Nanobody variants against a GatB/Yqey family protein

A lone phenylalanine is the only aromatic residue in the binding site on this target, a GatB/Yqey family protein from Katanobacteria. The rest of the site is mostly helical, mixing aliphatic side chains with many acidic ones and two lysines. Every structure and change in binding described here is computed, not measured.

Target sequence: MTVAQIKLKLYEAQKGRDALRVSVLRYLLAAINNAEIAFRTQGKMLGAADVESIIEKQIEQRVDSIQSYKAGNRQDLVDNEAAEMRILKELLDDAQ

Starting nanobody (VHH): QVQLVESGGGSVQAGGSLRLSCAASGNISSIRRYGWFRQAPGKEREGVAALATASGHAYYADSVKGRFTVSLDNAKNTVYLQMNSLKPEDTALYYCAATAERNLFGQLDESEYDYWGQGTQVTVSA

Predicted structure:
Amino acid sequence: MTVAQIKLKLYEAQKGRDALRVSVLRYLLAAINNAEIAFRTQGKMLGAADVESIIEKQIEQRVDSIQSYKAGNRQDLVDNEAAEMRILKELLDDAQ
Amino acid sequence: QVQLVESGGGSVQAGGSLRLSCAASGNISSIRRYGWFRQAPGKEREGVAALATASGHAYYADSVKGRFTVSLDNAKNTVYLQMNSLKPEDTALYYCAATAERNLFGQLDESEYDYWGQGTQVTVSA
């Protein structure tokens, strides 16, 4: 998965007015940009495997949030996190 | 704590297949990633495959892509490494590893793994 492919998906989500997908992809691109900056200061280049690791981290965060929201009996928040996690998993499936 | 026990090693001719198993026990709900590593005689231990538990996403070393498949059976708490089209250079001691840490990178980096099995020998003859 490349940054360019993610930017194209963001563009299509914006055209389709898919607000949730736009939010998820913007947050992901911000995380990728931060990682690129950090890699550059170490003399490293961010590769496709690194992008996949960032996506995986964001999935883990949502798994943790879902567990917390279930414990608090907040099914509405569980459903929202699950929808965001589904978008991120689609990106990993496309990269495979 | 987490305990890992490998099985399924053995001898096979080149072109053959083997399936390694790694039974996990203990605090397994905390595990975020499983890994398979191998060490050939006279070589450094290297990462072979890894499986992220949250996504089910798999990572492979270039030398094994298309030949090896890592999978998890949640009902049995067992991680598998299906090894097809085996080559003599796949001969090594194979280790199962796991981590509960939320590490951002280093899916095939042994320093990112906290729990280790004893290893199971795979020998591939020409």

Numbering is sequential along each chain and follows no antibody scheme. In the starting model, the binder's CDR1 reaches target Asp64, its CDR2 lies over target Glu56, Glu60 and Leu92, and its CDR3 extends to the target's phenylalanine, Phe39. Each variant carries binder mutations made on the current lead, initially the starting nanobody.

1. The S55L/L104S variant is predicted to bind far more weakly than the current lead. In the lead, CDR2 Ser55 hydrogen-bonds to target Glu56 and rests against Ile59, while CDR3 Leu104 lies on target Lys57. The variant has no reliable bound model. Losing a hydroxyl at one position and a nonpolar surface at the other could each contribute.

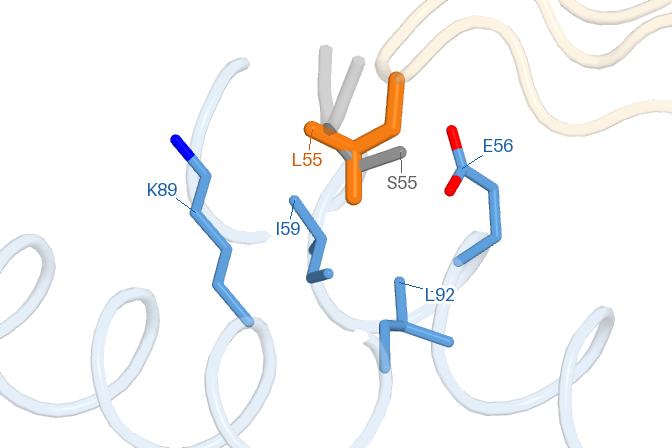
S55L near target Glu56, Ile59, Lys89 and Leu92, with the old side chain gray, the new one orange and target residues blue. Throughout, dashed lines are the polar contacts of just the one model drawn; a bond that most other predictions lack is treated as absent in the text.

2. When introduced together, S55H and H57N severely impair predicted binding. The lead's CDR2 His57 contacts target Leu92 and Gln96 and hydrogen-bonds to the latter. Asparagine offers less surface there, and a ring at 55 may crowd the target helix, though the variant's placement is too uncertain to confirm either idea.

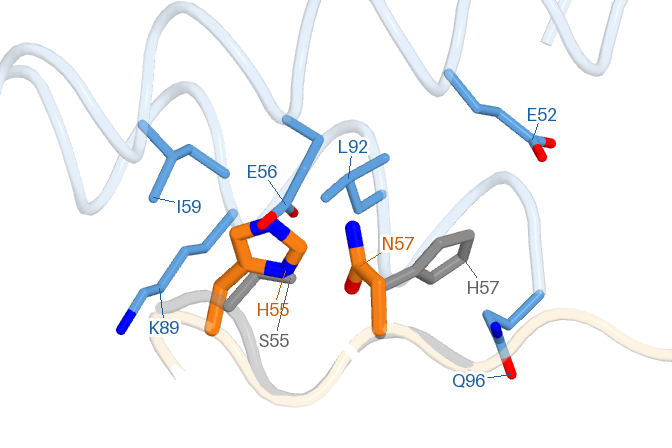
S55H and H57N, overlaid on the earlier design's pose, near target Glu56, Ile59, Leu92 and Gln96.

3. Computed for A54P with F105Y: much weaker binding. The lead's CDR2 Ala54 touches target Glu60 and makes a backbone hydrogen bond to Lys89. Its CDR3 Phe105 sits against target Phe39, Asp50, Ser53 and Ile54. No dependable complex emerges, perhaps because proline constrains CDR2 or because the tyrosine hydroxyl fits that partly nonpolar patch poorly.

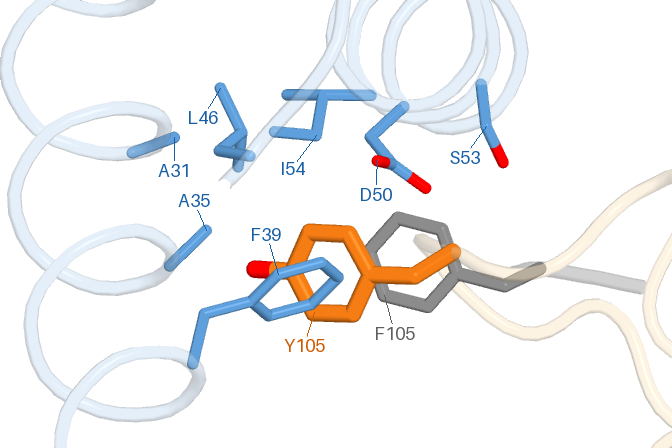
F105Y near target Ala35, Phe39, Asp50, Ser53 and Ile54.

4. S55D with Y59M gives a far looser predicted binder than the current lead. Aspartate replaces a hydrogen-bond donor with a negative charge beside target Glu56, which would be expected to repel it. Methionine replaces a CDR2 tyrosine that only grazes target Glu52, Ser53 and Glu56. The new contacts cannot be modelled with confidence.

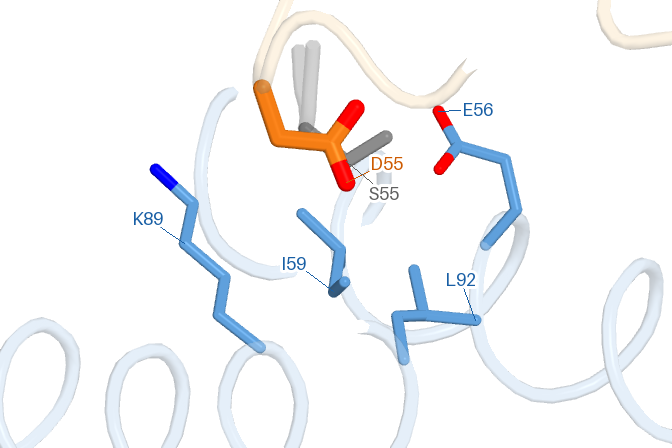
S55D, overlaid on the earlier design's pose, near target Glu56, Ile59, Lys89 and Leu92.

5. Relative to the current lead, R32Y with F105Y seems to strongly disfavor the modelled complex. Tyrosine cannot reproduce the salt bridge from CDR1 Arg32 to target Asp64, and the binding mode is again unresolved. Both variants with Tyr105 fare badly, but each carries a second mutation that could be responsible.

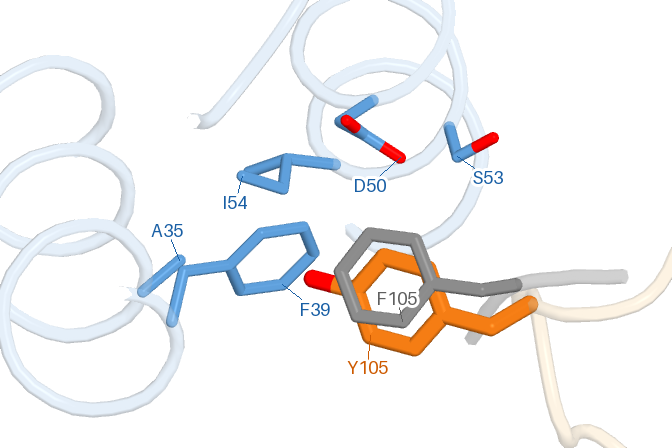
F105Y near target Ala35, Phe39, Asp50, Ser53 and Ile54.

6. The R102P/F105W variant is predicted to bind more strongly than the current lead. CDR3 Arg102 lay on target Lys57 and formed a salt bridge with Asp64, whereas proline only brushes Lys57 and Glu60. Trp105 keeps just the contact with target Phe39, and binder Arg32 gains one with target Glu60. These sparser contacts do not explain the gain, although proline may stiffen the loop usefully. Both mutations carry forward.

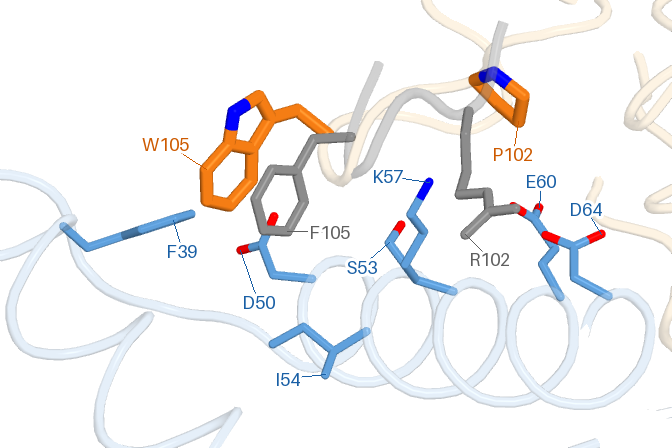
F105W and R102P near target Phe39, Ile54, Lys57, Glu60 and Asp64.

7. Introducing S55A and H57Y sharply impairs predicted binding, and no trustworthy pose remains. Alanine removes the hydroxyl that bonds to target Glu56. Tyrosine replaces a histidine that now touches target Leu92 and Gln96 and hydrogen-bonds to Asp93. Since alanine is small, crowding at 55 is unlikely to be the cause; the missing hydroxyl or the larger ring at 57 is more plausible.

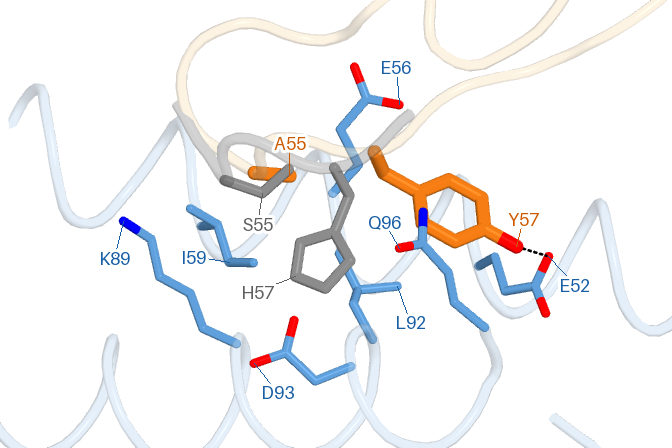
H57Y and S55A near target Glu56, Ile59, Leu92, Asp93 and Gln96.

8. Computed for L104F with Q107K: essentially unaltered binding. Leu104 rests on target Ile54 in the lead, while phenylalanine lies across Ser53, Glu56 and Glu60 and makes a backbone hydrogen bond to Ser53. In CDR3, Lys107 keeps the glutamine's bond to target Ser53 and adds one to the Ala49 backbone. Binder Ala54 loses target Glu60, which may offset these gains. The lead is retained.

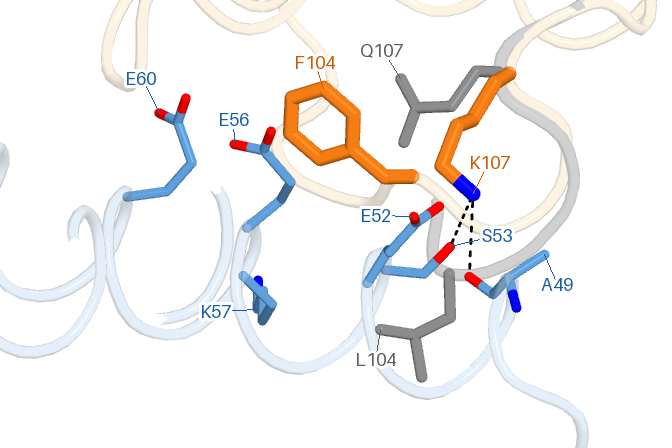
L104F and Q107K, with the old binder overlaid on the new pose, near target Ala49, Ser53, Glu56 and Glu60.

9. N103D with Q107R gives a predicted binder about as tight as the current lead. CDR3 position 103 makes no lasting target contact in either form. Arg107 keeps the bond to target Ser53, adds one to the Ala49 backbone and forms a salt bridge with Asp50. Meanwhile, CDR2 loses contacts with target Ile59 and Glu60. Extra polar bonds at 107 again bring no net benefit, and the lead stands.

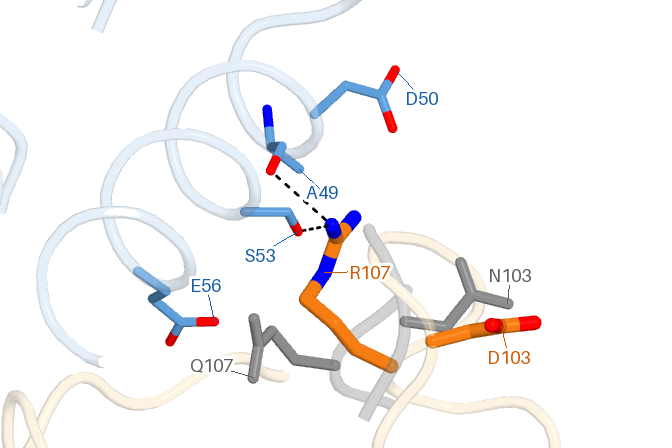
Q107R and N103D near target Ala49, Asp50, Ser53 and Glu56.

10. Relative to the current lead, Y59W with L104F seems to favor the modelled complex. Tyr59 touches target Glu52 and Glu56 and hydrogen-bonds to the latter. Tryptophan spreads over target Ala49, Glu52, Ser53 and Glu56 and bonds to the Ala49 backbone. Phe104 settles on target Lys57 instead of Ile54. Binder Arg33, Ser55 and His57 gain polar links to target Glu60, Glu56 and Glu52, respectively, though CDR2 packing on Ile59 and Glu60 lapses. The broad indole is a plausible contributor, given that L104F brought no gain alongside Q107K, but it is not tested alone. This variant becomes the lead.

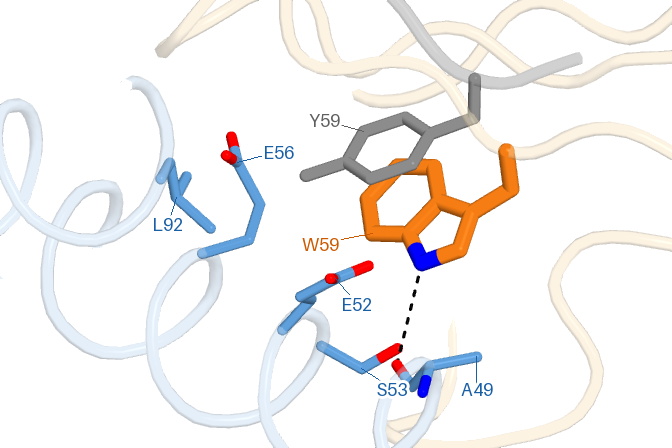
Y59W near target Ala49, Glu52, Ser53 and Glu56.

11. The R33S/W59R variant is predicted to bind far more weakly than the current lead. Ser33 in CDR1 gives up the salt bridge to target Glu60, and Arg59 merely skims target Glu52. CDR2 also loses contacts with target Glu52 and Glu56, despite some gains in CDR3. Even on this acidic surface, a positive charge appears to be a poor substitute for the indole's coverage.

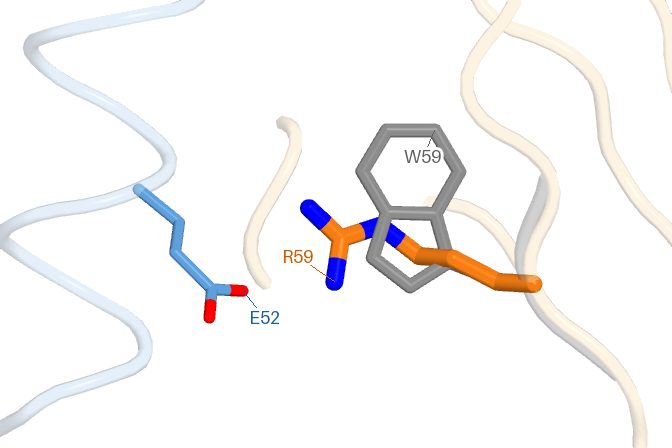
W59R, with the old binder overlaid on the new pose, near target Glu52.

12. When introduced into the current lead, S55T and F104I have little effect on predicted binding. Thr55 keeps a hydrogen bond to target Glu56, loses the backbone one, and packs against Glu56, Ile59 and Leu92. Ile104 adds target Ser53 and Ile54 to the Lys57 contact, while binder Trp59 loses packing on target Ala49 and Glu52. Unlike the earlier replacements at 55, threonine retains a hydroxyl, which may explain why it is tolerated. The lead is unchanged.

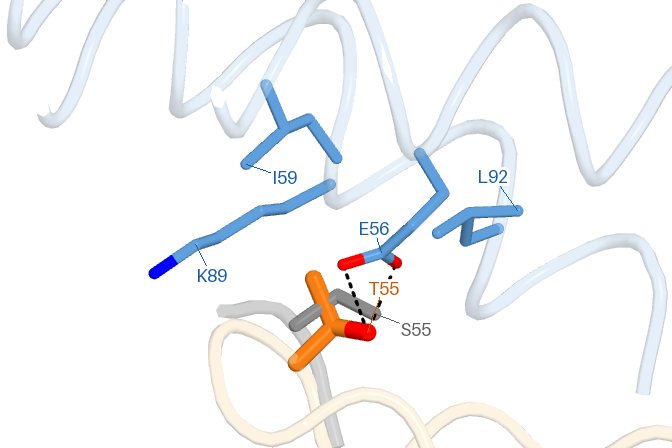
S55T near target Glu56, Ile59, Lys89 and Leu92.

13. Computed for R32Y with S55R: much weaker binding, with no credible pose. Tyr32 removes the arginine that touches target Glu60 and pairs with Asp64. Arginine at 55 complements target Glu56 in charge, but is probably too long to reproduce the serine's close hydrogen bonding.

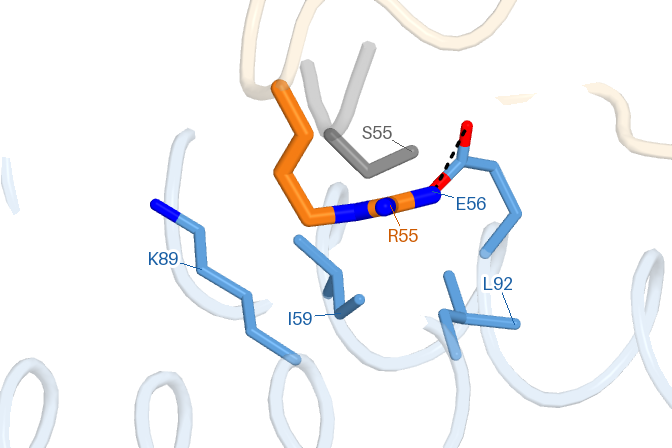
S55R near target Glu56, Ile59, Lys89 and Leu92.

14. S55R with H57Y gives a far looser predicted binder than the current lead. Besides the Ser55 bonds to target Glu56, it puts at risk the His57 hydrogen bonds to target Glu52 and Gln96 and the contact with Leu92. The complex is poorly defined even with Arg32 intact, suggesting that this part of CDR2 is sensitive in its own right.

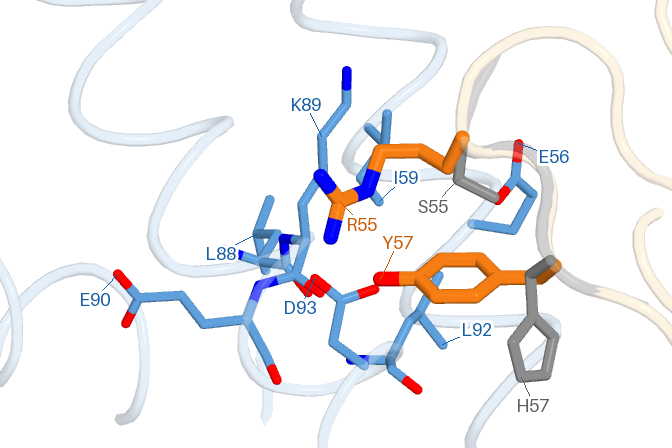
H57Y and S55R, overlaid on the earlier design's pose, near target Glu56, Ile59, Lys89, Leu92 and Asp93.

15. Relative to the current lead, R33K with Q107E seems to disfavor the modelled complex. Lys33 does not maintain the salt bridge to target Glu60, which binder Arg32 takes up, and backbone bonds to target Glu56 and Lys57 disappear. Glu107 still bonds to target Ser53 but brings negative charge to an acidic region. Either mutation could account for the decline.

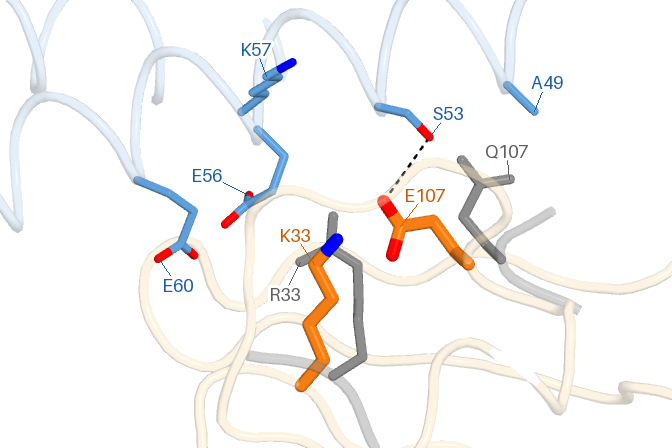
Q107E and R33K near target Ala49, Ser53, Glu56, Lys57 and Glu60.

16. The W105F/D109E variant is predicted to bind more strongly than the current lead. Trp105 contacts target Ala35, Phe39 and Ile54, and the restored phenylalanine trades Ala35 for Asp50. CDR3 position 109 has no persistent target contact before or after. Binder Ala54 regains target Glu60, while the Arg33 salt bridge is lost and so appears dispensable. The smaller ring may fit this version of the loop better, though an indirect effect of Glu109 is possible. Both mutations carry forward.

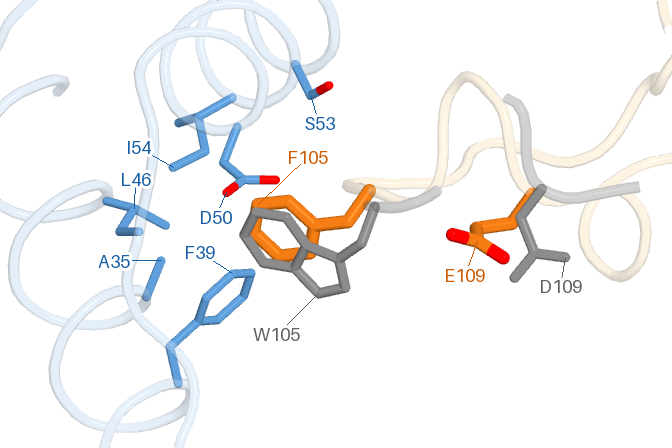
W105F and D109E, with target Ala35, Phe39, Asp50 and Ile54 drawn.

17. Introducing A52P and F105W greatly impairs predicted binding. Pro52 in CDR2 touches target Glu56 as alanine did, and Trp105 keeps the phenylalanine's contacts and adds target Ser53. However, binder Ser55 loses its backbone bond to target Glu56, and Ala54 and His57 lose packing on target Glu60 and Glu52. Because earlier leads accommodate Trp105, distortion of CDR2 by proline is the likelier cause.

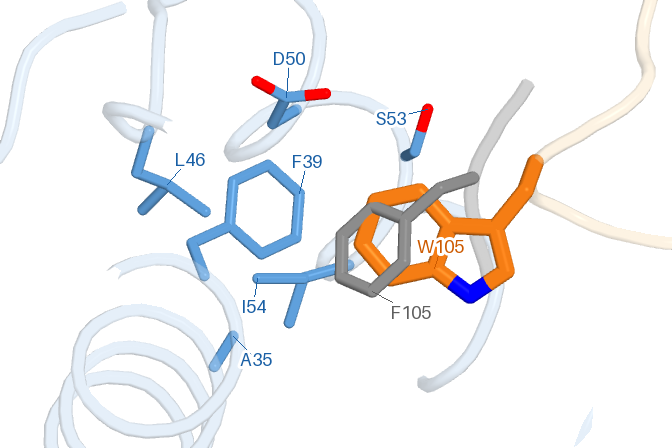
F105W near target Phe39, Asp50, Ser53 and Ile54.

18. Computed for R32Q with A52D: much weaker binding. Glutamine cannot form the salt bridges that Arg32 now makes with target Glu60 and Asp64, and aspartate puts a carboxylate where alanine touches target Glu56. Both make the binder more negative against an acidic helix, which may be why no settled pose is found.

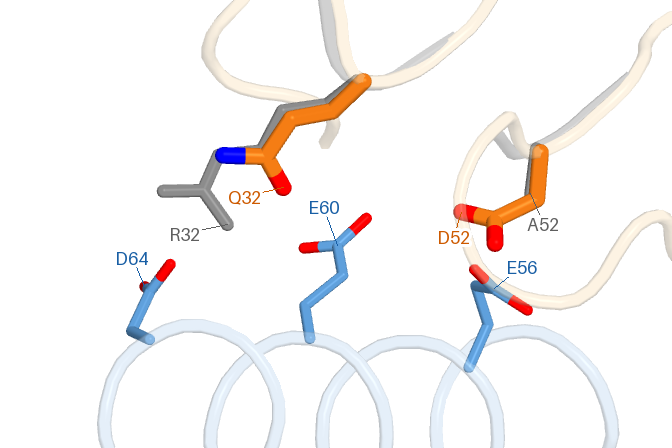
R32Q and A52D, overlaid on the earlier design's pose, near target Glu56, Glu60 and Asp64.

The best design overall is variant 16, which differs from the start by Y59W, R102P, L104F and D109E. It is predicted to bind far better than the starting nanobody, and its interface is modelled with confidence.

Final sequence: QVQLVESGGGSVQAGGSLRLSCAASGNISSIRRYGWFRQAPGKEREGVAALATASGHAWYADSVKGRFTVSLDNAKNTVYLQMNSLKPEDTALYYCAATAEPNFFGQLEESEYDYWGQGTQVTVSA

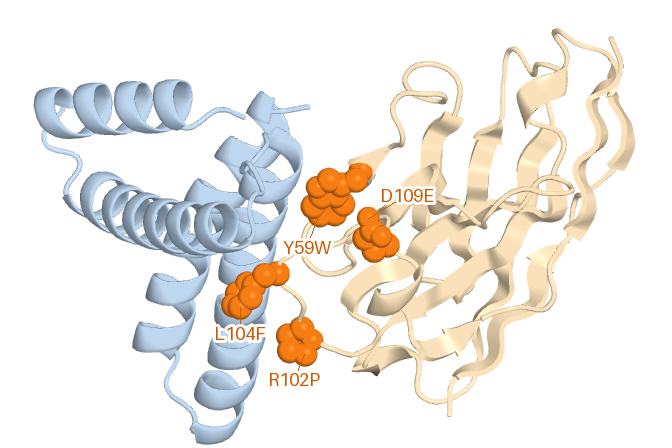
The final complex, with the target pale blue, the binder pale orange and side chains that differ from the start as orange spheres.

Since all mutations come in pairs, the preferences at single positions are inferences. The predictions favor arginine at binder position 32, facing target Glu60 and Asp64. In CDR2 they favor alanines at 52 and 54, a small hydroxyl side chain at 55 for target Glu56, histidine at 57 against target Glu52 and Leu92, and tryptophan at 59 across target Ala49, Glu52 and Glu56. In CDR3 they favor proline at 102, a bulky nonpolar residue at 104 on target Lys57, and phenylalanine at 105 against target Phe39 and Ile54, with tryptophan also workable. Position 107 needs a hydrogen-bonding partner for target Ser53, and glutamine suffices.

The predictions argue against replacing Arg32, removing the hydroxyl at 55, placing proline at 52 or 54, and using tyrosine at 57 or 105. They also disfavor acidic residues at 52, 55 or 107. Added positive charge brings no predicted gain in the variants tried, so close fit and well-placed hydrogen bonds appear to count for more than charge alone.